Researcher: The target is a type II toxin-antitoxin system HicB family antitoxin from a Chloroflexota bacterium, possibly one domain of it: MKRSLDDYLSLRYEFHVIPDPDGLPAYVVLFPDLPGCLTQVERLDEVIPMAEDVRRLWLETAYEQGLEIPLPGSQAAAQLAST

The starting binder is a nanobody: QVQLQESGGGLVQAGGSLRLSCAASGGDVIIFFMAWFRQAPGKAREFAAGIHTVRGTTDYEDSVKGRFTISRDNAKNTMYLQMNSLKPEDTAVYYCAASSRVALSNPSDESEYEYWGKGTQVTVSS

Predicted structure:
């Protein structure tokens, strides 16, 4: 039985907050398990709301299009295996 | 891998109209942004119009606002550029571009787009 959209929306995907080395925009917010799911913010207090916004948009769109959605930790496990 | 194919270019008299199409195919990634860039003879390539494929929001370079309309048919995975009131300065190779990023810092910056078509020539005669 495949997971529902609500099941995916309930999964806990890690995200990384990376300072921009060039100083603009100030931070990159990135979901390593969700390819293309990233955004850029100016202030640290924008991180959580923007991370939630792009995560939800990515998952909803992938689900609607019938694409395979990676599980949390899938990219981290693949990275460890390659090193 | 995502492939982009432009069509609809050609020769048209000033004041005329053309409709460009860009069909996206292949790939197992989500395309969140599509855009048209253009390169006139002897000039740098510049942004013309862009669209967010899910939110439907659009953006236009100032010189084409009110004359060009970008749209997308999600069922056909195809983007369109309706170009009305064409001027000789609109003469250029028009490129379709696409991005798999869910959000862009600057939708008019070509470095934000990962996938590119080969371009289609638009020539507007006086």
């Amino acid at each position: 039985m495949k997971r529902s959209l609500d099941d995916y929306l309930s999964l806990r995907y890690e995200f990384h907050v990376i300072p921009d080395p060039d100083g603009l925009p100030a931070y990159v917010v990135l979901f390593p398990d969700l390819p293309g799911c990233l955004t850029q913010v100016e202030r640290l207090d924008e991180v959580i709301p923007m991370a939630e916004d792009v995560r939800r948009l990515w998952l909803e769109t992938a689900y609607e299009q019938g694409l395979e959605i990676p599980l949390p930790g899938s990219q981290a496990a693949a990275q460890l295996a390659s090193t | 891998q995502v492939q982009l194919q432009e069509s609809g270019g050609g020769l048209v008299q000033a004041g005329g109209s053309l409709r460009l199409s860009c069909a996206a195919s292949g790939g197992d990634v989500i395309i969140f942004f599509m855009a048209w860039f253009r390169q006139a003879p002897g000039k740098a390539r510049e942004f013309a119009a862009g669209i967010h494929t899910v939110r439907g929001t659009t953006d236009y370079e100032d010189s084409v606002k009110g004359r060009f309309t970008i749209s997308r048919d999600n069922a056909k995975n195809t983007m369109y550029l309706q170009m009305n009131s064409l001027k000789p300065e609109d003469t250029a190779v028009y490129y379709c571009a696409a991005s798999s990023r869910v959000a862009l810092s600057n939708p008019s910056d070509e470095s934000e787009y990962e996938y590119w078509g080969k371009g289609t020539q638009v020539t507007v005669s006086s």

Where do they meet?

Modeller: The structures and binding outcomes here all come from computation, not measurement. Numbering is sequential along each chain, with no antibody scheme. The nanobody's Ile30 and Phe32 in CDR1 and Val54 in CDR2 cover a largely hydrophobic helical patch around target Leu57, Trp58 and Thr61, while its Arg55 pairs with target Asp53. CDR3 follows the target's loop and strand from Gly36 to Gln40.

Researcher: Taking that as the baseline, what does Ile30→Val/Phe32→Glu do?

Modeller: The modelled interaction gets much weaker, and no reliable pose emerges. Ile30 had rested against target Trp58, Thr61, Ala62 and Leu67, and Phe32 against Leu57, Trp58 and Thr61. Shortening one and charging the other probably spoils this nonpolar fit, though their effects can't be separated.

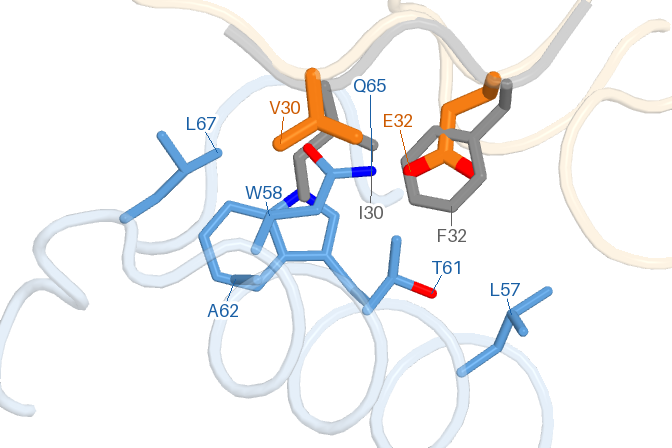
Ile30→Val/Phe32→Glu is overlaid on the earlier pose near target Leu57, Trp58 and Thr61, with old side chains gray, new ones orange and target residues blue. Throughout, dashed lines are the polar contacts of just the one model drawn; the text goes by what most predictions agree on, which may be fewer bonds.

Researcher: What about Val54→Tyr in the nanobody's CDR2?

Modeller: It makes the modelled interaction much weaker. Tyrosine meets target Leu57 and Thr61 just as valine does, but binder Ala103 loses its contact with target Thr39. The larger ring may shift how the nanobody sits.

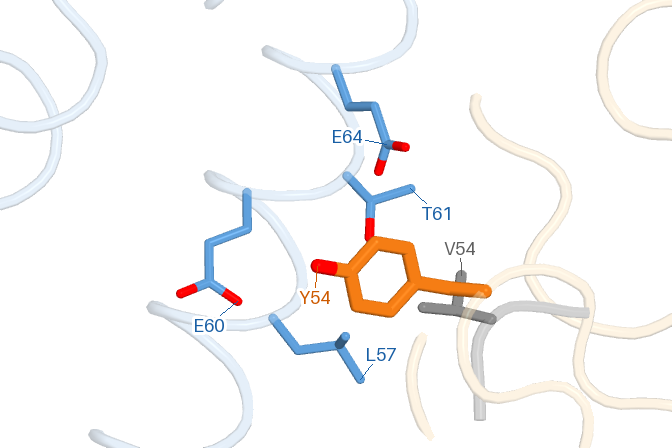
Binder Val54→Tyr is shown with target Leu57, Glu60, Thr61 and Glu64.

Researcher: And Ala103→Ser in CDR3?

Modeller: The modelled interaction gets stronger, and this becomes the baseline. Serine keeps alanine's contact with target Thr39 and hydrogen-bonds to Gln40 through both backbone and side chain. Binder Val102 also reaches target Trp58. These gains apparently outweigh the loss of binder Ser105's hydrogen bond to Gln40 and of some packing on target Thr61 and Cys37.

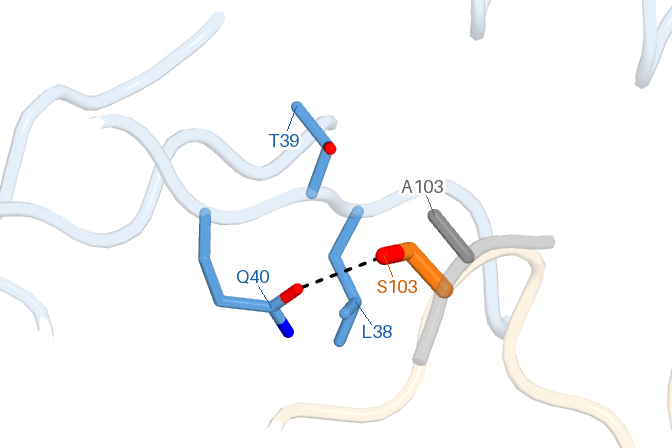
Ala103→Ser appears beside target Leu38, Thr39 and Gln40.

Researcher: How does Ser103→Tyr compare?

Modeller: That gives a weaker modelled interaction. The ring lies against target Thr39 and Gln40, but serine's hydrogen bonds disappear. Tyrosine's hydroxyl is probably too far from the backbone to do the same job.

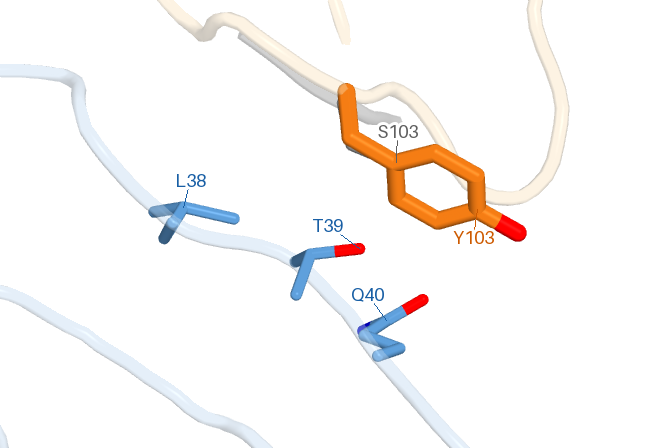
Ser103→Tyr is drawn with target Leu38, Thr39 and Gln40.

Researcher: What happens with Ser103→Phe/Leu104→Gln?

Modeller: The modelled interaction weakens here too. Phenylalanine contacts target Thr39 and Gln40 without hydrogen bonding, and glutamine at 104 gives up leucine's faint contact with Gln40. The resemblance to the tyrosine variant suggests that the missing bonds matter, although either mutation could contribute.

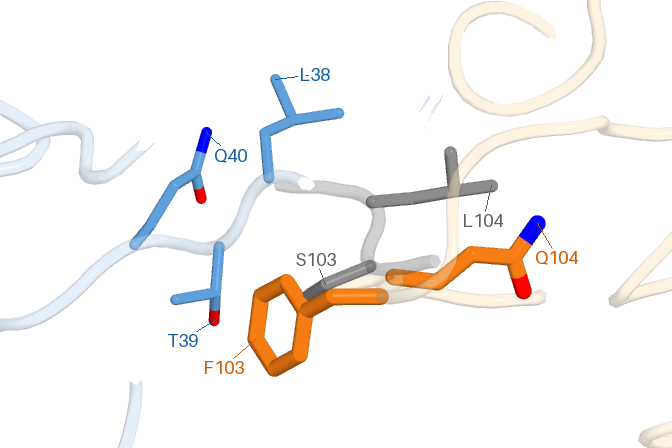
Ser103→Phe/Leu104→Gln is shown near target Leu38, Thr39 and Gln40.

Researcher: And Leu104→His/Ser105→Thr, further along CDR3?

Modeller: The predicted interaction is much weaker. Histidine finds no lasting partner, and threonine only grazes target Gln40, where serine had sat snugly. These small contact changes don't explain so large a drop.

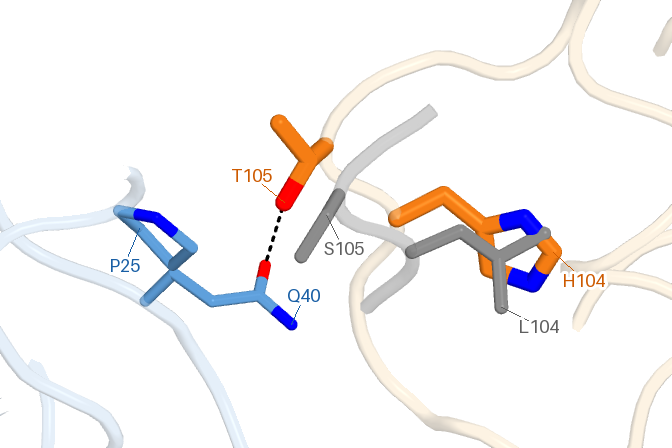
Leu104→His/Ser105→Thr appears with target Pro25 and Gln40.

Researcher: What comes of Ser100→Gln/Arg101→Lys?

Modeller: A stronger modelled interaction, so both CDR3 mutations join the baseline. Lysine leans on target Leu38 as arginine did, presumably through its hydrocarbon stem. Glutamine keeps serine's marginal contacts with target Pro35 and Gly36 and just reaches Leu80, while binder Val102 loses target Trp58. The contacts offer no clear reason for the gain.

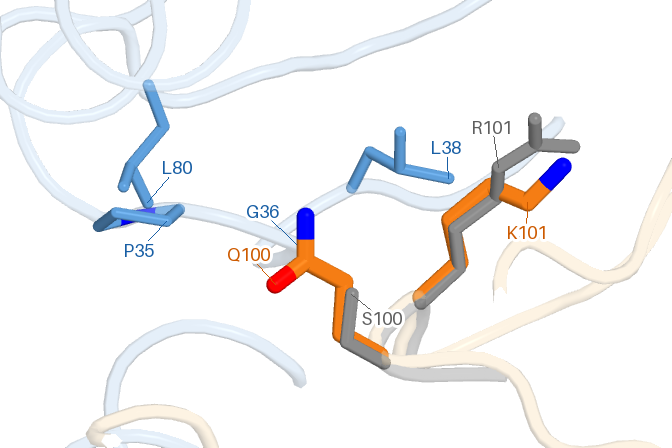
Ser100→Gln/Arg101→Lys is drawn alongside target Pro35, Gly36, Leu38 and Leu80.

Researcher: How does Phe32→Asn/Leu104→Ala fare?

Modeller: The modelled interaction becomes much weaker, and the nanobody can't be placed with confidence. Small, polar asparagine is probably a poor substitute for a ring covering target Leu57, Trp58 and Thr61. Leu104 had only skimmed target Gln40, but trimming it may also matter.

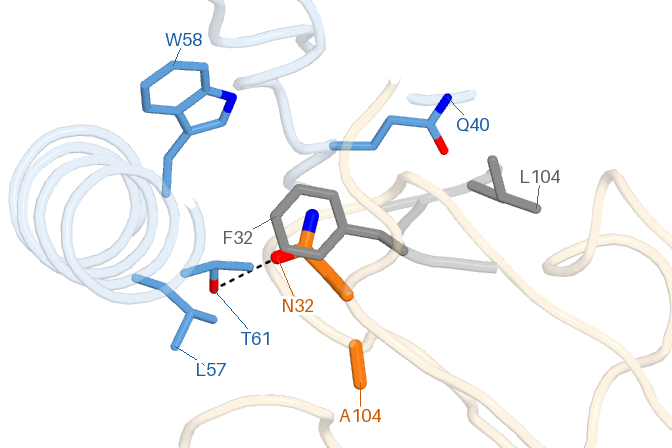
Phe32→Asn/Leu104→Ala is shown with target Gln40, Leu57, Trp58 and Thr61.

Researcher: What about Asp28→Asn in CDR1?

Modeller: The modelled interaction is essentially unchanged, and the baseline keeps aspartate. Either residue merely brushes target Leu67, so the charge at this edge of the site seems unimportant.

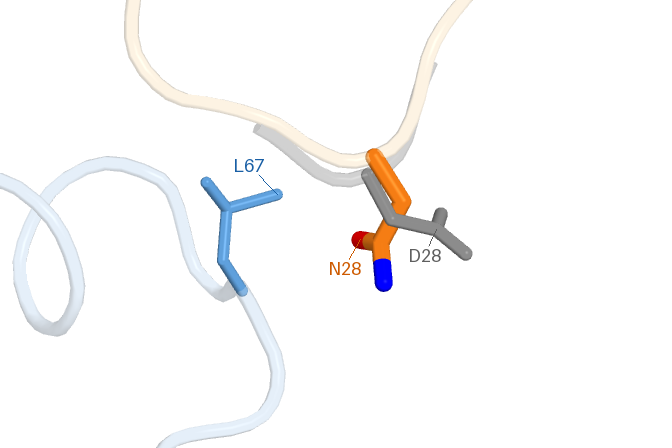
Asp28→Asn appears near target Leu67.

Researcher: And Val102→Thr/Ser105→Trp in CDR3?

Modeller: This pair strengthens the modelled interaction and is carried forward. Threonine is shaped like valine and keeps its backbone-to-backbone hydrogen bond with target Gly36 and its contact with the target's own Val54. Its hydroxyl adds bonds to the backbone of target Gly36 and Leu38, and it now nestles against Cys37, Leu57 and Trp58. That seems to suit a spot where polar backbone borders nonpolar side chains.

At 105, serine had only grazed target Pro25 and Gln40, whereas tryptophan covers both and Leu24 as well. Binder His52 also gains contact with target Leu57. Both mutations plausibly help, but neither is seen alone.

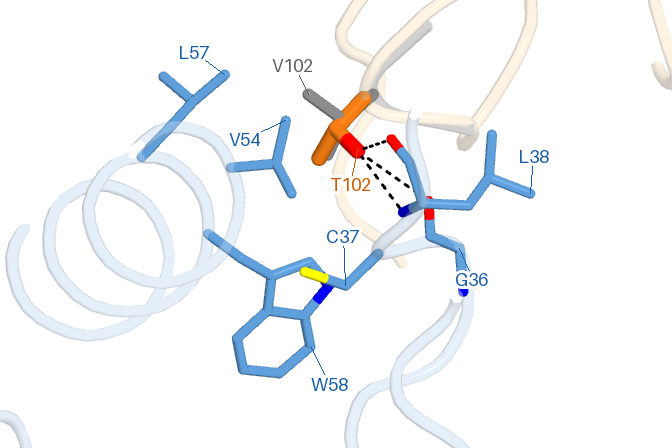
Val102→Thr is shown among target Gly36, Cys37, Leu38, Val54, Leu57 and Trp58.

Researcher: What does Phe32→Trp/Thr102→Trp do?

Modeller: It leaves the modelled interaction much weaker, with no dependable pose. Thr102 fits between the target's backbone at Gly36 and its helix, where tryptophan probably lacks room and can't replace the hydroxyl's bonds. The larger ring at 32 may also crowd target Leu57, Trp58 and Thr61.

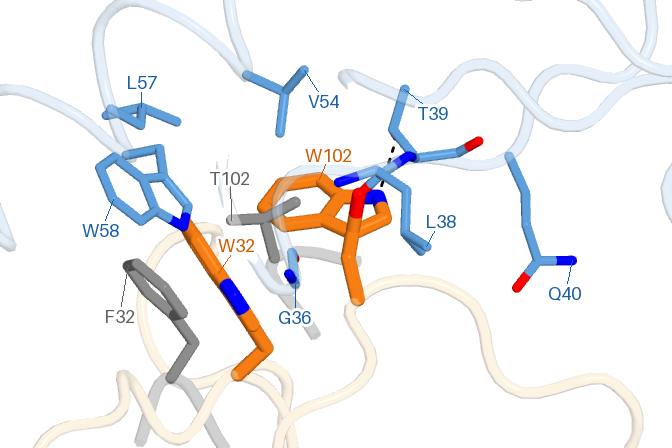
Phe32→Trp/Thr102→Trp is drawn with target residues including Gly36, Leu38, Leu57 and Trp58.

Researcher: How about Arg55→Ser/Leu104→Phe?

Modeller: The modelled interaction gets much weaker. Short, neutral serine loses arginine's salt bridge to target Asp53, while phenylalanine, like leucine, hardly reaches target Gln40. Binder Ser103 also loses its backbone bond to Gln40, and binder His52 and Thr102 lose target Leu57 and Cys37, respectively. The broken salt bridge is a plausible cause, but the CDR3 mutation could share responsibility.

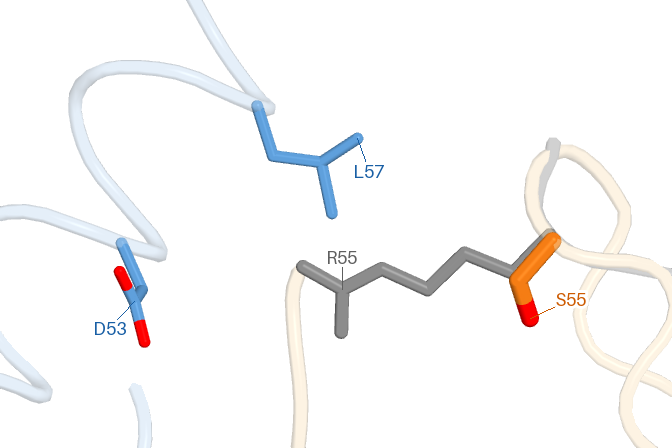
Arg55→Ser appears with target Asp53 and Leu57.

Researcher: And Val29→Thr/Phe32→Gln in CDR1?

Modeller: Much weaker again in the predictions. Position 29 stays in slight contact with target Leu67, but glutamine only skims Leu57, Trp58 and Thr61, where phenylalanine lay firmly. Losing that flat hydrophobic surface is the likelier explanation, though the variant doesn't isolate it.

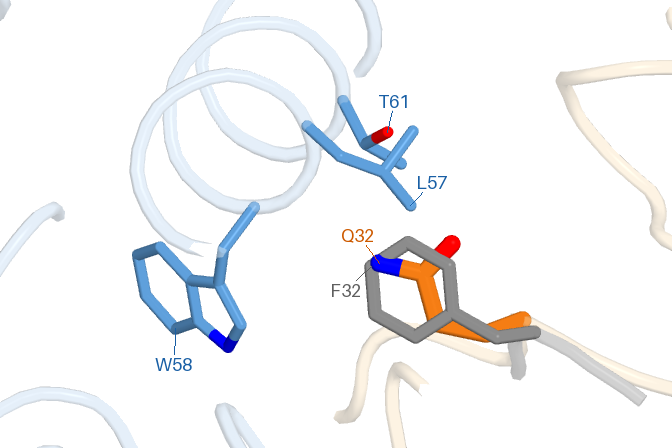
Phe32→Gln is shown beside target Leu57, Trp58 and Thr61.

Researcher: What happens with Gln100→Ser/Trp105→Phe?

Modeller: The modelled interaction holds about steady, so the baseline stays. Serine, like glutamine, lightly touches target Pro35 and Gly36, and phenylalanine covers target Leu24, Pro25 and Gln40 as tryptophan does. Unless opposing effects cancel, either ring serves at 105 and glutamine is dispensable at 100.

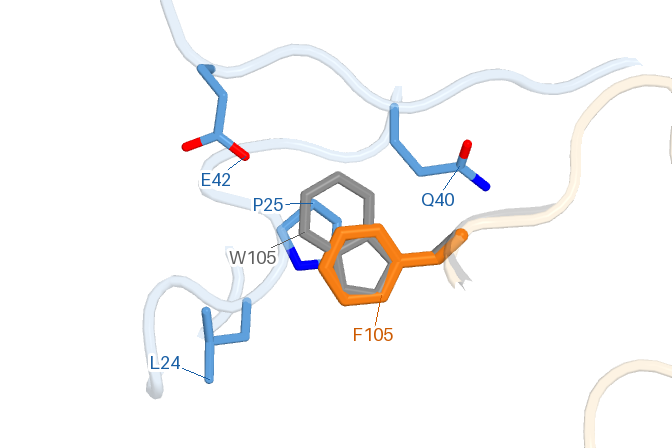
Trp105→Phe is drawn with target Leu24, Pro25, Gln40 and Glu42.

Researcher: What about Thr102→His/Ser103→Leu?

Modeller: The modelled interaction weakens sharply, and the pose becomes uncertain. The pair removes the hydroxyls that bond to target Gly36, Leu38 and Gln40 and adds bulk where CDR3 runs close to the strand. Both crowding and lost bonds probably count.

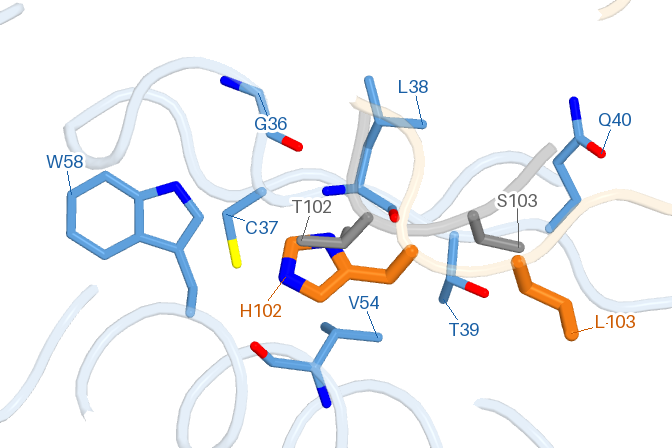
Thr102→His/Ser103→Leu appears with target Gly36 through Gln40, Val54 and Trp58.

Researcher: And Val29→Ala/Leu104→Phe?

Modeller: The result is a much weaker modelled interaction. Alanine loses valine's slight contact with target Leu67, and position 104 still only brushes target Gln40. Binder Ser103 loses its hydrogen bonds to Gln40, although binder Trp105 gains one through its backbone. Both variants carrying Phe104 disturb Ser103's bonding, which suggests that position 104 helps shape the loop.

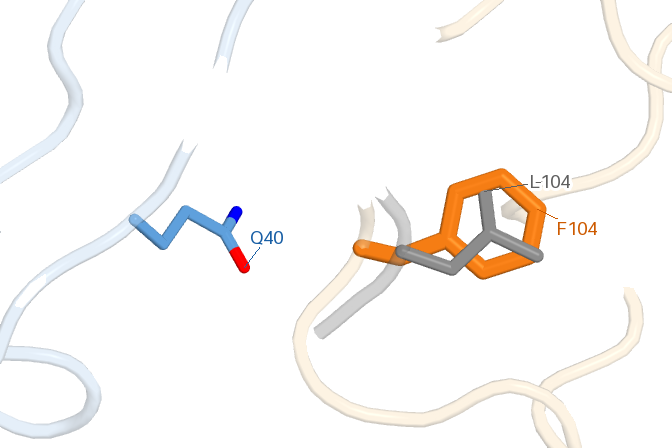
Leu104→Phe is shown near target Gln40.

Researcher: Which design comes out best overall?

Modeller: The one carrying Ser100→Gln/Arg101→Lys/Val102→Thr/Ala103→Ser/Ser105→Trp. Its modelled interaction is much stronger than the starting design's, and its interface is predicted with confidence. Its sequence is: QVQLQESGGGLVQAGGSLRLSCAASGGDVIIFFMAWFRQAPGKAREFAAGIHTVRGTTDYEDSVKGRFTISRDNAKNTMYLQMNSLKPEDTAVYYCAASQKTSLWNPSDESEYEYWGKGTQVTVSS

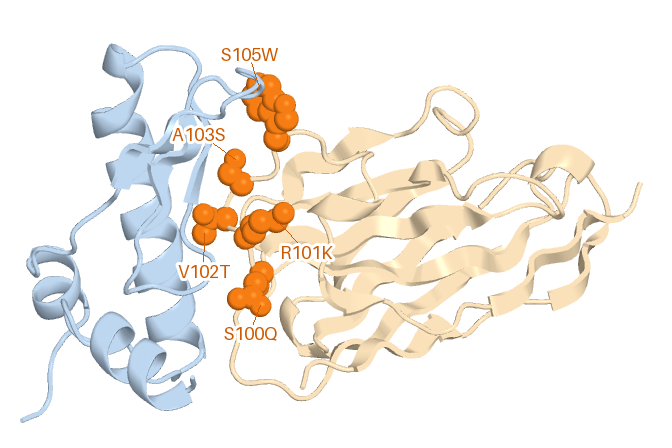
The whole final complex shows the target in pale blue and the binder in pale orange, with side chains that differ from the start as orange spheres.

Researcher: So what does this target want from a binder?

Modeller: The predictions favor hydrophobic cover for the target helix around Leu57, Trp58 and Thr61, supplied by binder Ile30, Phe32 and a compact Val54, with Arg55 positioned opposite target Asp53. Along target Gly36 to Gln40, they favor small hydroxyl-bearing residues, Thr102 and Ser103. Flanking these, a long side chain such as Lys101 rests on target Leu38, and tryptophan or phenylalanine at 105 covers target Leu24 and Pro25.

They disfavor tyrosine at binder position 54, bulky residues at 102 or 103, and polar replacements for Phe32. They also favor keeping Leu104, since every variant that changes it has a weaker modelled interaction despite its scant contact. Much of this rests on paired mutations, so the clearest single-position preferences are valine over tyrosine at 54 and serine over alanine or tyrosine at 103.